A nanobody against a DUF4440 domain protein

The target is a DUF4440 domain-containing protein from a Deltaproteobacteria bacterium. Every structure and every effect on binding here is a computational judgement of a predicted interface, not a measurement.

Target sequence: MHFRDKNLFVCVSAFAIIFSGCASNEPPDQQSELKTIIAKYNNAIVEAYKNQNFEYLTQVATEEELNKIGIIINSYRQSDQIMEAEIRKIDFREVKIDGDKAVVKTSEDWSYRWLNYKTGQEVEPPQDIHYELLYQVIKKDGKWLVDAVEEIKEGNKS

Starting nanobody: QVQLQESGGGLVQPGGSLRLSCAASGRTSGPNYMSWFRQAPGKEREFVAVAYSSDGGTFYADSVQGRFTVSRDDAKNTVYLQMNSLKPEDTAVYYCAIIVVIRPGVSRLYWGQGTQVTVSA

Structure prediction before any mutation:
């Protein structure tokens, strides 16, 4: 019945042997879209901390994530500190999509330093840091937004 | 795993006062910030106040500045919200929230279950 209605996916017949396993998996462009929003989020987080302004995140994060970041930035402001960060490398390890929710695991290398807000002077030497992270991403109004970023602890294997 | 439980909500007349408490159980490592949010019917959850430490920094939403006081008792792992001069606009479910800073750039947000505050004549 349905074979006759579908273009190439009803395709069962001429190439039935070849097309019999037509995949039901999500298209790769959804995975690419998720990787893109996480890259945009991380660029925005760099700007948000540098400029002490969480508004950089409004197009890439949920309100809950924005509020969390805003509270953290205000802590830095009260301590006269600015975090200046640089992304060295982001490797995408895993992307899982379930409807309007997704989980993305990454392995990331960053460099960061602390500056005094008033003097612009370096407070501590630059440090390299490695993250194993889990991003919780949700789709709202047709857009993927980062809802949470969590550390995958070393003991995660336990 | 951090569990948060709010208490102290209720019905109060305009101009009255309430004190909310939120006890955290479970272990946190590293710095944490204890905060209050609220959600009125049909509105988004909004920030109210945060206590960064028992000794120091606090921050308040403009709508509650001067009327609400946030404090924390680190020995009891508890945050408080003293709400004075309450207005009908303060009617909401109040949520305790804790932000645990794991390392630079990495933090976790935990939510309580909420407690209802109703301000009406």
């Amino acid at each position: 019945m349905h074979f006759r209605d579908k273009n190439l996916f009803v395709c069962v017949s001429a190439f039935a042997i070849i097309f019999s396993g037509c995949a039901s998996n999500e298209p790769p462009d959804q995975q690419s879209e998720l990787k893109t929003i996480i890259a945009k989020y991380n660029n925005a987080i760099v700007e948000a901390y540098k400029n002490q302004n969480f508004e950089y995140l409004t197009q890439v994060a949920t309100e809950e994530e924005l509020n969390k970041i805003g509270i953290i930035i205000n802590s830095y402001r009260q301590s006269d500190q600015i975090m200046e960060a640089e992304i060295r490398k982001i490797d995408f390890r895993e992307v899982k999509i379930d409807g309007d929710k997704a989980v993305v695991k990454t392995s990331e290398d960053w460099s960061y330093r602390w500056l005094n807000y008033k003097t612009g002077q370096e407070v501590e030497p630059p440090q390299d840091i490695h993250y194993e992270l889990l991003y919780q991403v949700i789709k709202k109004d047709g857009k993927w937004l980062v809802d949470a970023v969590e550390e995958i602890k070393e003991g995660n294997k336990s | 795993q951090v569990q948060l439980q709010e208490s102290g909500g209720g019905l109060v007349q305009p101009g009255g006062s309430l004190r909310l408490s939120c006890a955290a159980s479970g272990r946190t490592s590293g710095p944490n910030y204890m905060s209050w949010f609220r959600q009125a019917p049909g509105k988004e959850r909004e920030f109210v106040a945060v206590a960064y430490s028992s000794d120091g920094g606090t921050f308040y939403a403009d709508s509650v500045q001067g009327r609400f006081t946030v404090s924390r008792d680190d020995a009891k792992n508890t945050v408080y919200l003293q709400m004075n001069s309450l207005k009908p606009e303060d009617t909401a479910v109040y949520y305790c929230a804790i932000i645990v800073v794991i390392r630079p750039g990495v933090s976790r947000l935990y939510w309580g279950q909420g407690t209802q505050v109703t301000v009406s004549a």

Residues are numbered sequentially along each chain, with no antibody scheme. The starting design lies against a target helix running through E64, K68, I71, I72, S75 and Q78. Binder Y33 in CDR1, Y52 in CDR2, I99 in CDR3 and framework F37 and F47 gather around target I71. The rest of CDR3 reaches toward the target's strands, where binder P104 hydrogen-bonds through its backbone to Y131, and binder R103 and R108 form salt bridges with E151 and E150. Each design alters the template, the best nanobody so far.

With Y52K in place, the binder is predicted to bind far worse. The CDR2 tyrosine packs against target I71, N74, S75 and Q78, with hydrogen bonds to N74 and the I71 backbone. With lysine, no reliable complex emerges. A charged, flexible chain may be a poor substitute for a bulky, uncharged one on this helix.

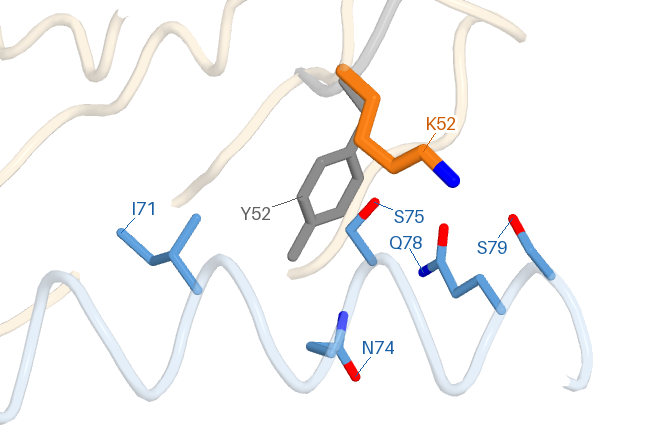
Y52K laid onto the template's pose near target I71, N74, S75 and Q78, with the old side chain gray, the new one orange and target residues blue. Only one of the repeated predictions is pictured each time, with dashes for its possible hydrogen bonds; the text counts only contacts that most of the models share.

Predicted binding with Y52S/I99V/I102T/L109W worsens sharply, and the model cannot place the binder with confidence. Serine removes the same ring, valine shortens a contact with target K68, I71 and I72, and tryptophan adds bulk beside target E64 and K68. Binder I102 only grazes target E151 to begin with. No single change can be blamed.

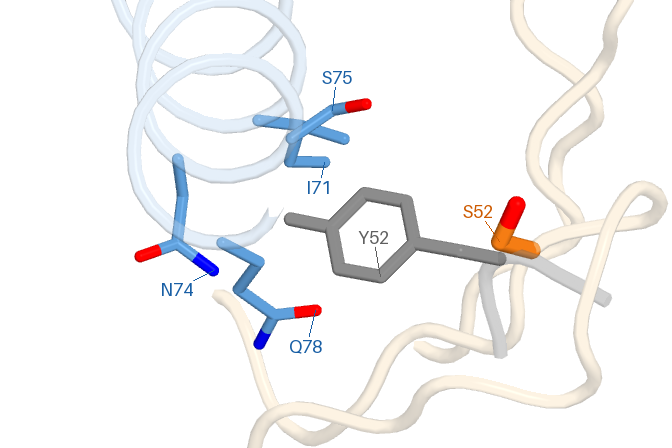
Y52S laid onto the template's pose beside target I71, N74, S75 and Q78.

The computed verdict on P31D/T58A/V100I/L109M is improved binding. Binder positions 31 and 100 make no lasting contact before or after, and A58 gives up a backbone hydrogen bond to target Q78. M109 keeps leucine's contact with target K68 but leaves E64. Nearby, binder F59 gains target S75 and S107 settles against K68, while Y33 and Y52 each lose a hydrogen bond. This mixed exchange does not clearly explain the gain. All four changes enter the template.

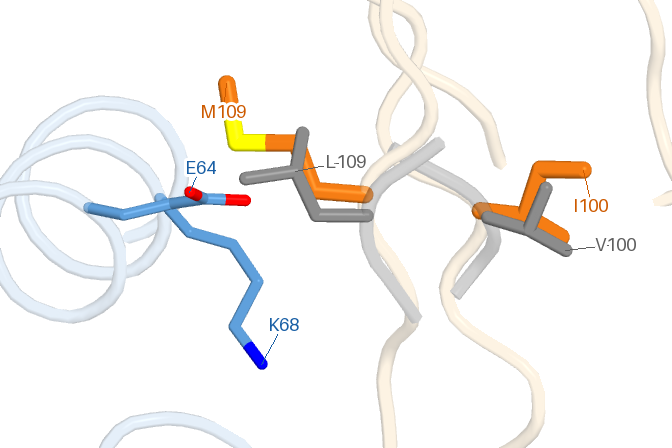
L109M and V100I, shown with target E64 and K68.

S53G/D55G/I100V/M109L is expected to weaken binding. The two reversions come with a return of several starting contacts, including binder L109 on target E64, while binder F59 loses target S75. Neither CDR2 position holds the target, so the glycines may act by loosening the loop, though their effect is not isolated.

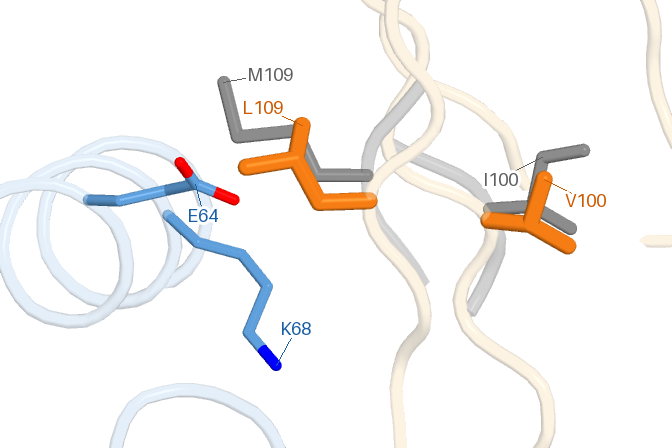
M109L and I100V, shown with target E64 and K68.

The modelled interface with I99F is likely far poorer than the template's. The CDR3 isoleucine rests on target K68, I71 and I72, and phenylalanine loses I72. Despite a few gains elsewhere, binder F37 loses target N67 and S107 loses its backbone hydrogen bond to K68. The ring probably fits badly in this central space.

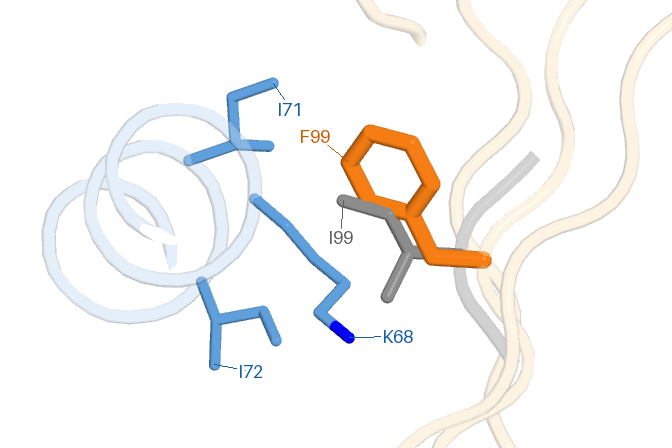
I99F beside target K68, I71 and I72.

With V50M/I102L in place, predicted binding is much worse, and no dependable pose is found. Binder V50 in CDR2 sits against target I71, whereas I102 is peripheral. A longer methionine could crowd the cluster around I71, but the two changes are not separated.

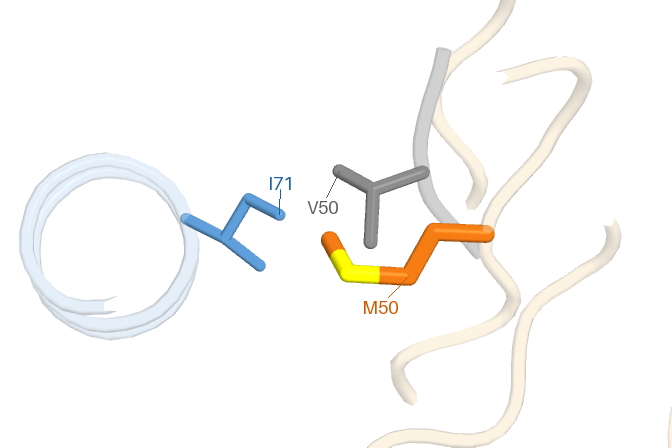
V50M beside target I71.

Modelled binding with R103E worsens. The CDR3 arginine lies against target Y131 and E151, pairs with the E151 carboxylate and hydrogen-bonds to the H130 backbone. Glutamate touches only target I129. Bringing a negative charge near E151 is the probable cost.

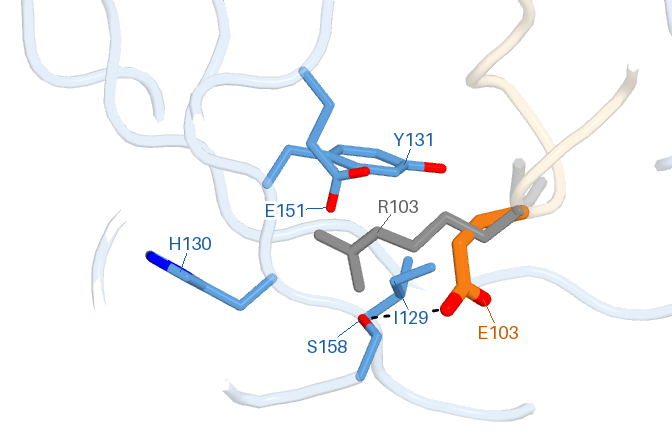
R103E with target I129, H130, Y131 and E151.

The prediction for G30N/D31P/A58T/M109R is far poorer binding. The CDR1 positions stay clear of the target, and T58 just brushes target Q78. R109 keeps target K68 and adds hydrogen bonds to N67 and the E64 backbone, but framework W111 loses its own bond to E64. Arginine may be unwelcome beside the positive K68, although the reversions could also matter.

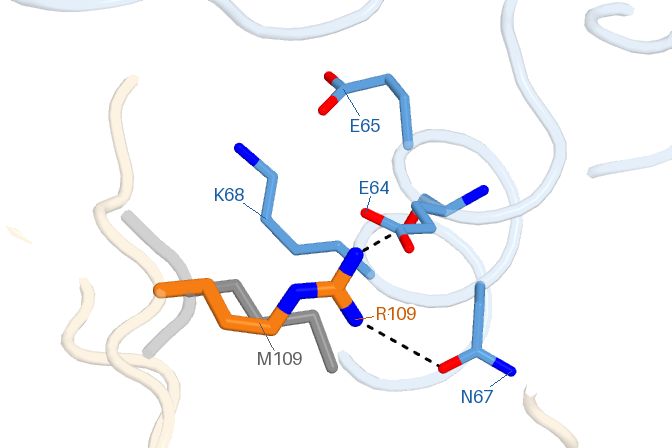
M109R with target E64, E65, N67 and K68.

R108D is predicted to weaken binding greatly. In the template this CDR3 arginine only skims target K68 and E150, and aspartate makes no lasting contact. So small a loss hardly explains the result, which suggests repulsion from the target's E150 and E151.

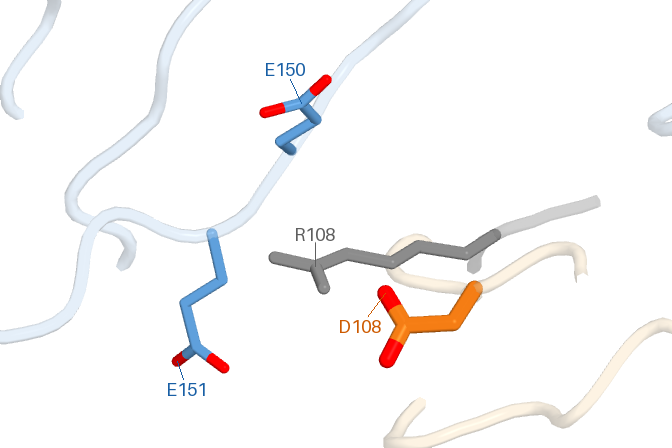
R108D near target E150 and E151.

The predicted interface with G105F is likely better than the template's. Glycine in CDR3 makes only glancing contact with target M83, Y112 and Y131. Phenylalanine packs against target Y49, M83, A85 and W110, apparently filling a hydrophobic pocket between helix and strands that glycine leaves empty. F105 joins the template.

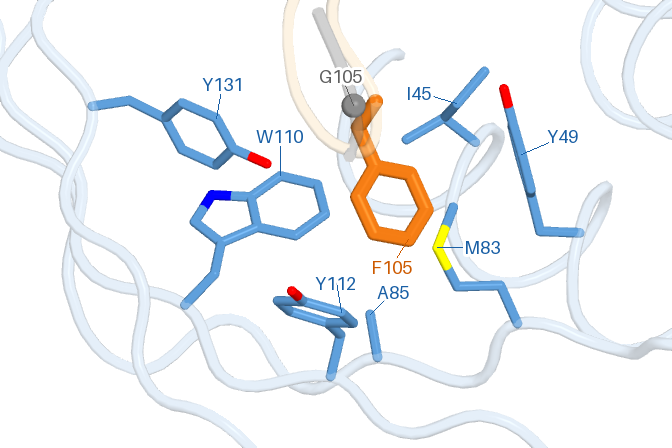
G105F among target I45, Y49, M83, A85, W110, Y112 and Y131.

With Y52L/F59N in place, the binder is expected to bind about the same. Leucine keeps the tyrosine's packing on target S75 and Q78, while N59 replaces ring contact with target N74 by hydrogen bonds to N74 and Q78. Set against lysine and serine, this suggests that position 52 needs uncharged bulk more than a ring. The template stays as it is.

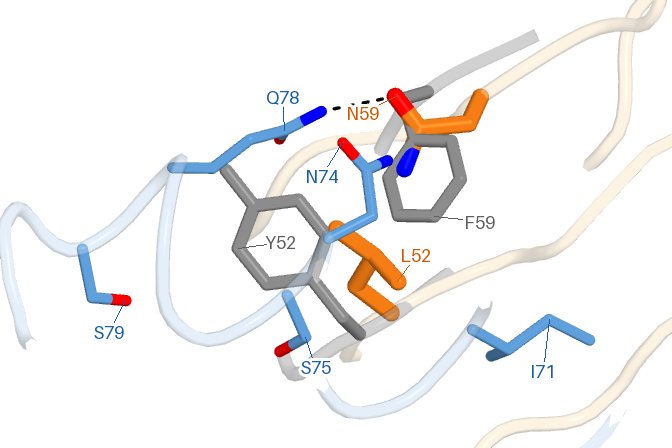
Y52L and F59N along target I71, N74, S75, Q78 and S79.

Computed binding with I99V/P104F/F105T/S107W worsens greatly. Binder F104 takes over much of the pocket as T105 withdraws to hydrogen-bond with target Y131. W107 reaches target I45, I69 and I72 but gives up serine's hydrogen bonds to K68. V99 scarcely reaches target I71, which binder F47 and V50 also lose. Filling the pocket seemingly cannot make up for a weakened hold on the helix.

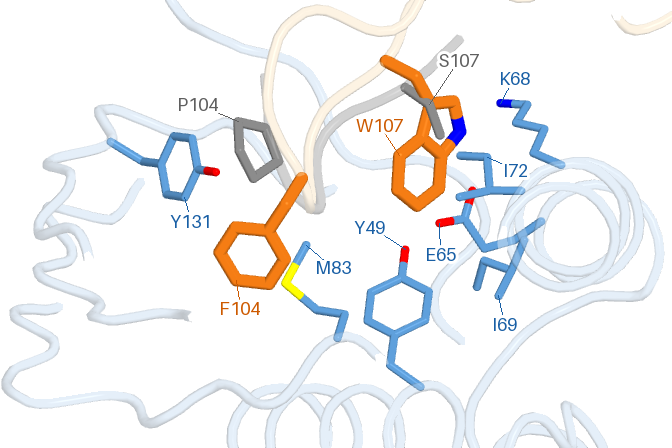
P104F and S107W with target Y49, K68, I69, I72, M83 and Y131.

The modelled result of S107D/M109F is much poorer binding. D107 trades serine's hydrogen bonds to target K68 for a salt bridge, and F109 packs on K68 as methionine does. Further along the loop, binder R103 loses its bond to the target H130 backbone and P104 leaves I129. A carboxylate pressed against nonpolar target I72 may be costly, or either larger side chain may displace the loop.

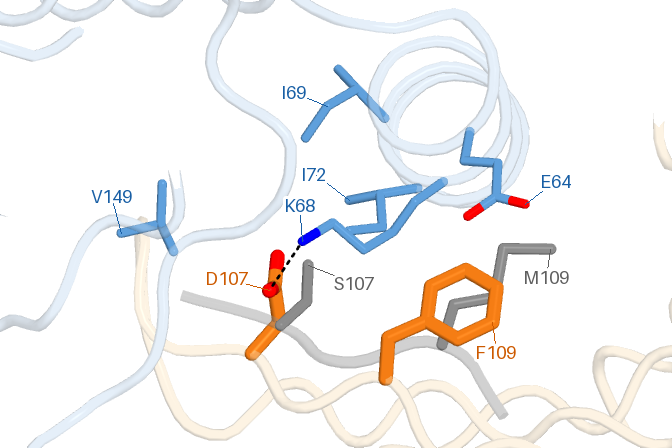
S107D and M109F with target E64, K68, I69, I72 and V149.

Y33K/R103K/S107Y/R108K is expected to weaken binding severely. K33 loses target I72 but hydrogen-bonds to S75, K103 retains the salt bridge to target E151, and K108 makes no lasting contact. Y107 reaches target Y49, I69 and I72, abandoning the hydrogen bonds to K68. Every replacement of S107 loses these bonds and fares badly, which points to the serine, though it is never changed alone.

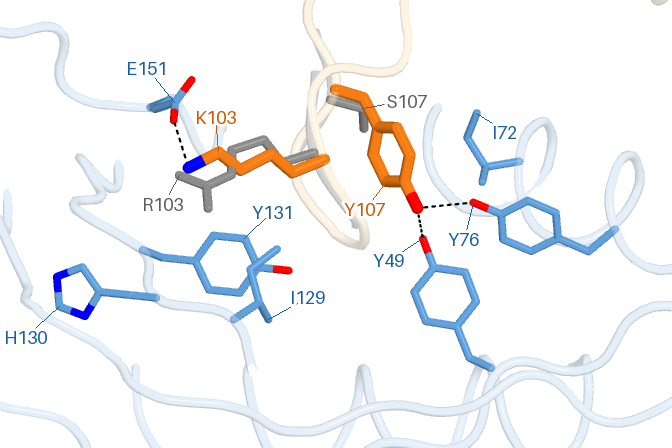
R103K and S107Y with target Y49, I72, I129, H130, Y131 and E151.

The computed interface with G30N is likely on a par with the template's, and the change is not kept. Neither residue at this CDR1 position engages the target. G30N is therefore an unlikely cause of the earlier loss alongside M109R.

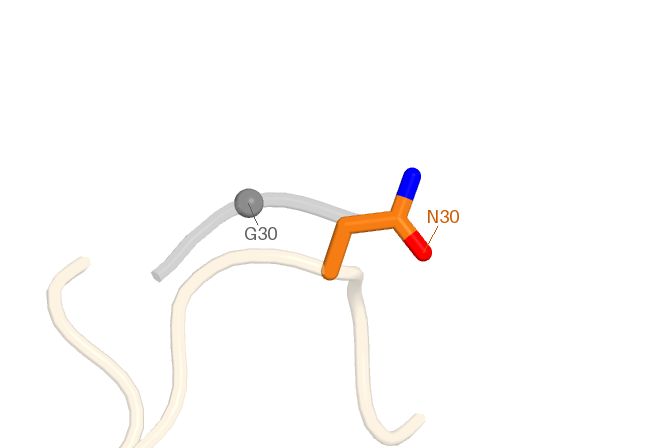
G30N, with the template laid onto the new pose and no target residue close enough to draw.

With I102T/R108Y in place, the binder is predicted to bind better. T102 drops isoleucine's faint contact with target E151, and binder Y33 loses target I71. Y108 lies against target E150 and hydrogen-bonds to the E151 backbone, where arginine makes little contact. The tyrosine's fit to this strand is the likelier source of the gain, though it is not tested alone. Both changes are carried forward.

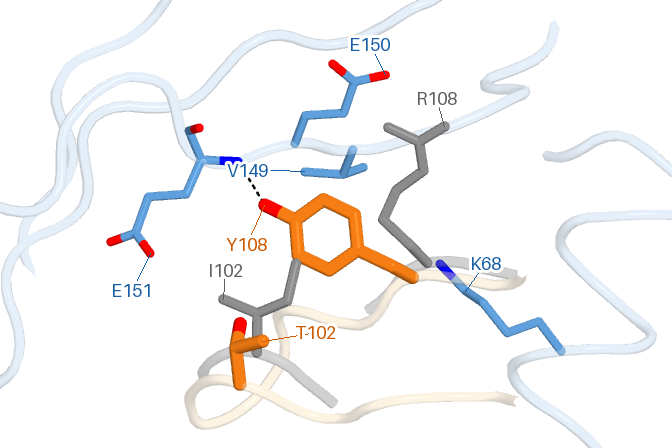
R108Y and I102T with target K68, V149, E150 and E151.

Predicted binding with Y33R/R103M holds, and the template is unchanged. R33 keeps target I72 and S75, adding contact with I71 and a hydrogen bond to S75. M103 packs on target I129, Y131 and E151 without arginine's salt bridge or hydrogen bond. Unless R33 is compensating, a long neutral side chain seems sufficient at 103.

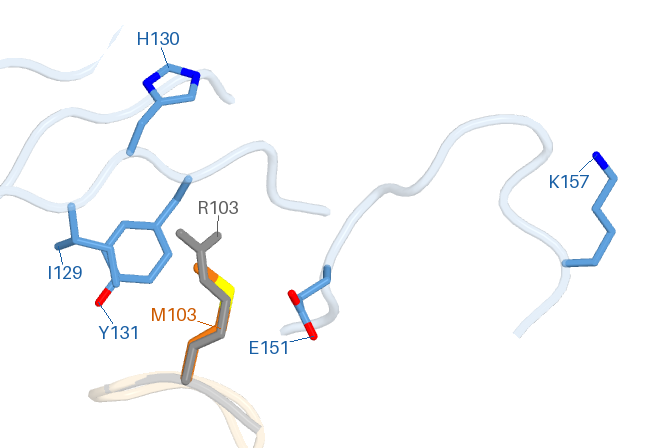
R103M with target I129, H130, Y131 and E151.

The best design overall carries P31D/T58A/V100I/I102T/G105F/R108Y/L109M. Its interface is modelled with confidence, and it is predicted to bind far better than the starting nanobody.

Final nanobody: QVQLQESGGGLVQPGGSLRLSCAASGRTSGDNYMSWFRQAPGKEREFVAVAYSSDGGAFYADSVQGRFTVSRDDAKNTVYLQMNSLKPEDTAVYYCAIIIVTRPFVSYMYWGQGTQVTVSA

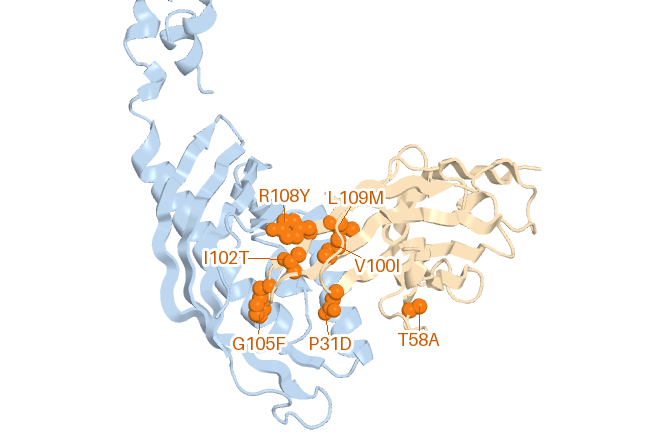
The final complex, with the target pale blue, the binder pale orange and side chains that differ from the start as orange spheres.

On the target's helix, the predictions favor close nonpolar packing around I71 and I72 from binder F37, F47, V50 and I99, with uncharged bulk at binder 52. Target K68 appears best served by a small hydrogen-bonding serine at binder 107, with methionine at 109. The clearest single gain comes from an aromatic ring at binder 105, set into the pocket of target Y49, M83, A85 and W110. Along the target's strands, the favored binder has P104 bonded through its backbone to Y131, a long positive or neutral side chain at 103, and tyrosine at 108 against E150. The predictions disfavor acids at binder 103 and 108, a ring at 99 and lysine at 52. Less certainly, they also count against enlarging V50 or replacing S107.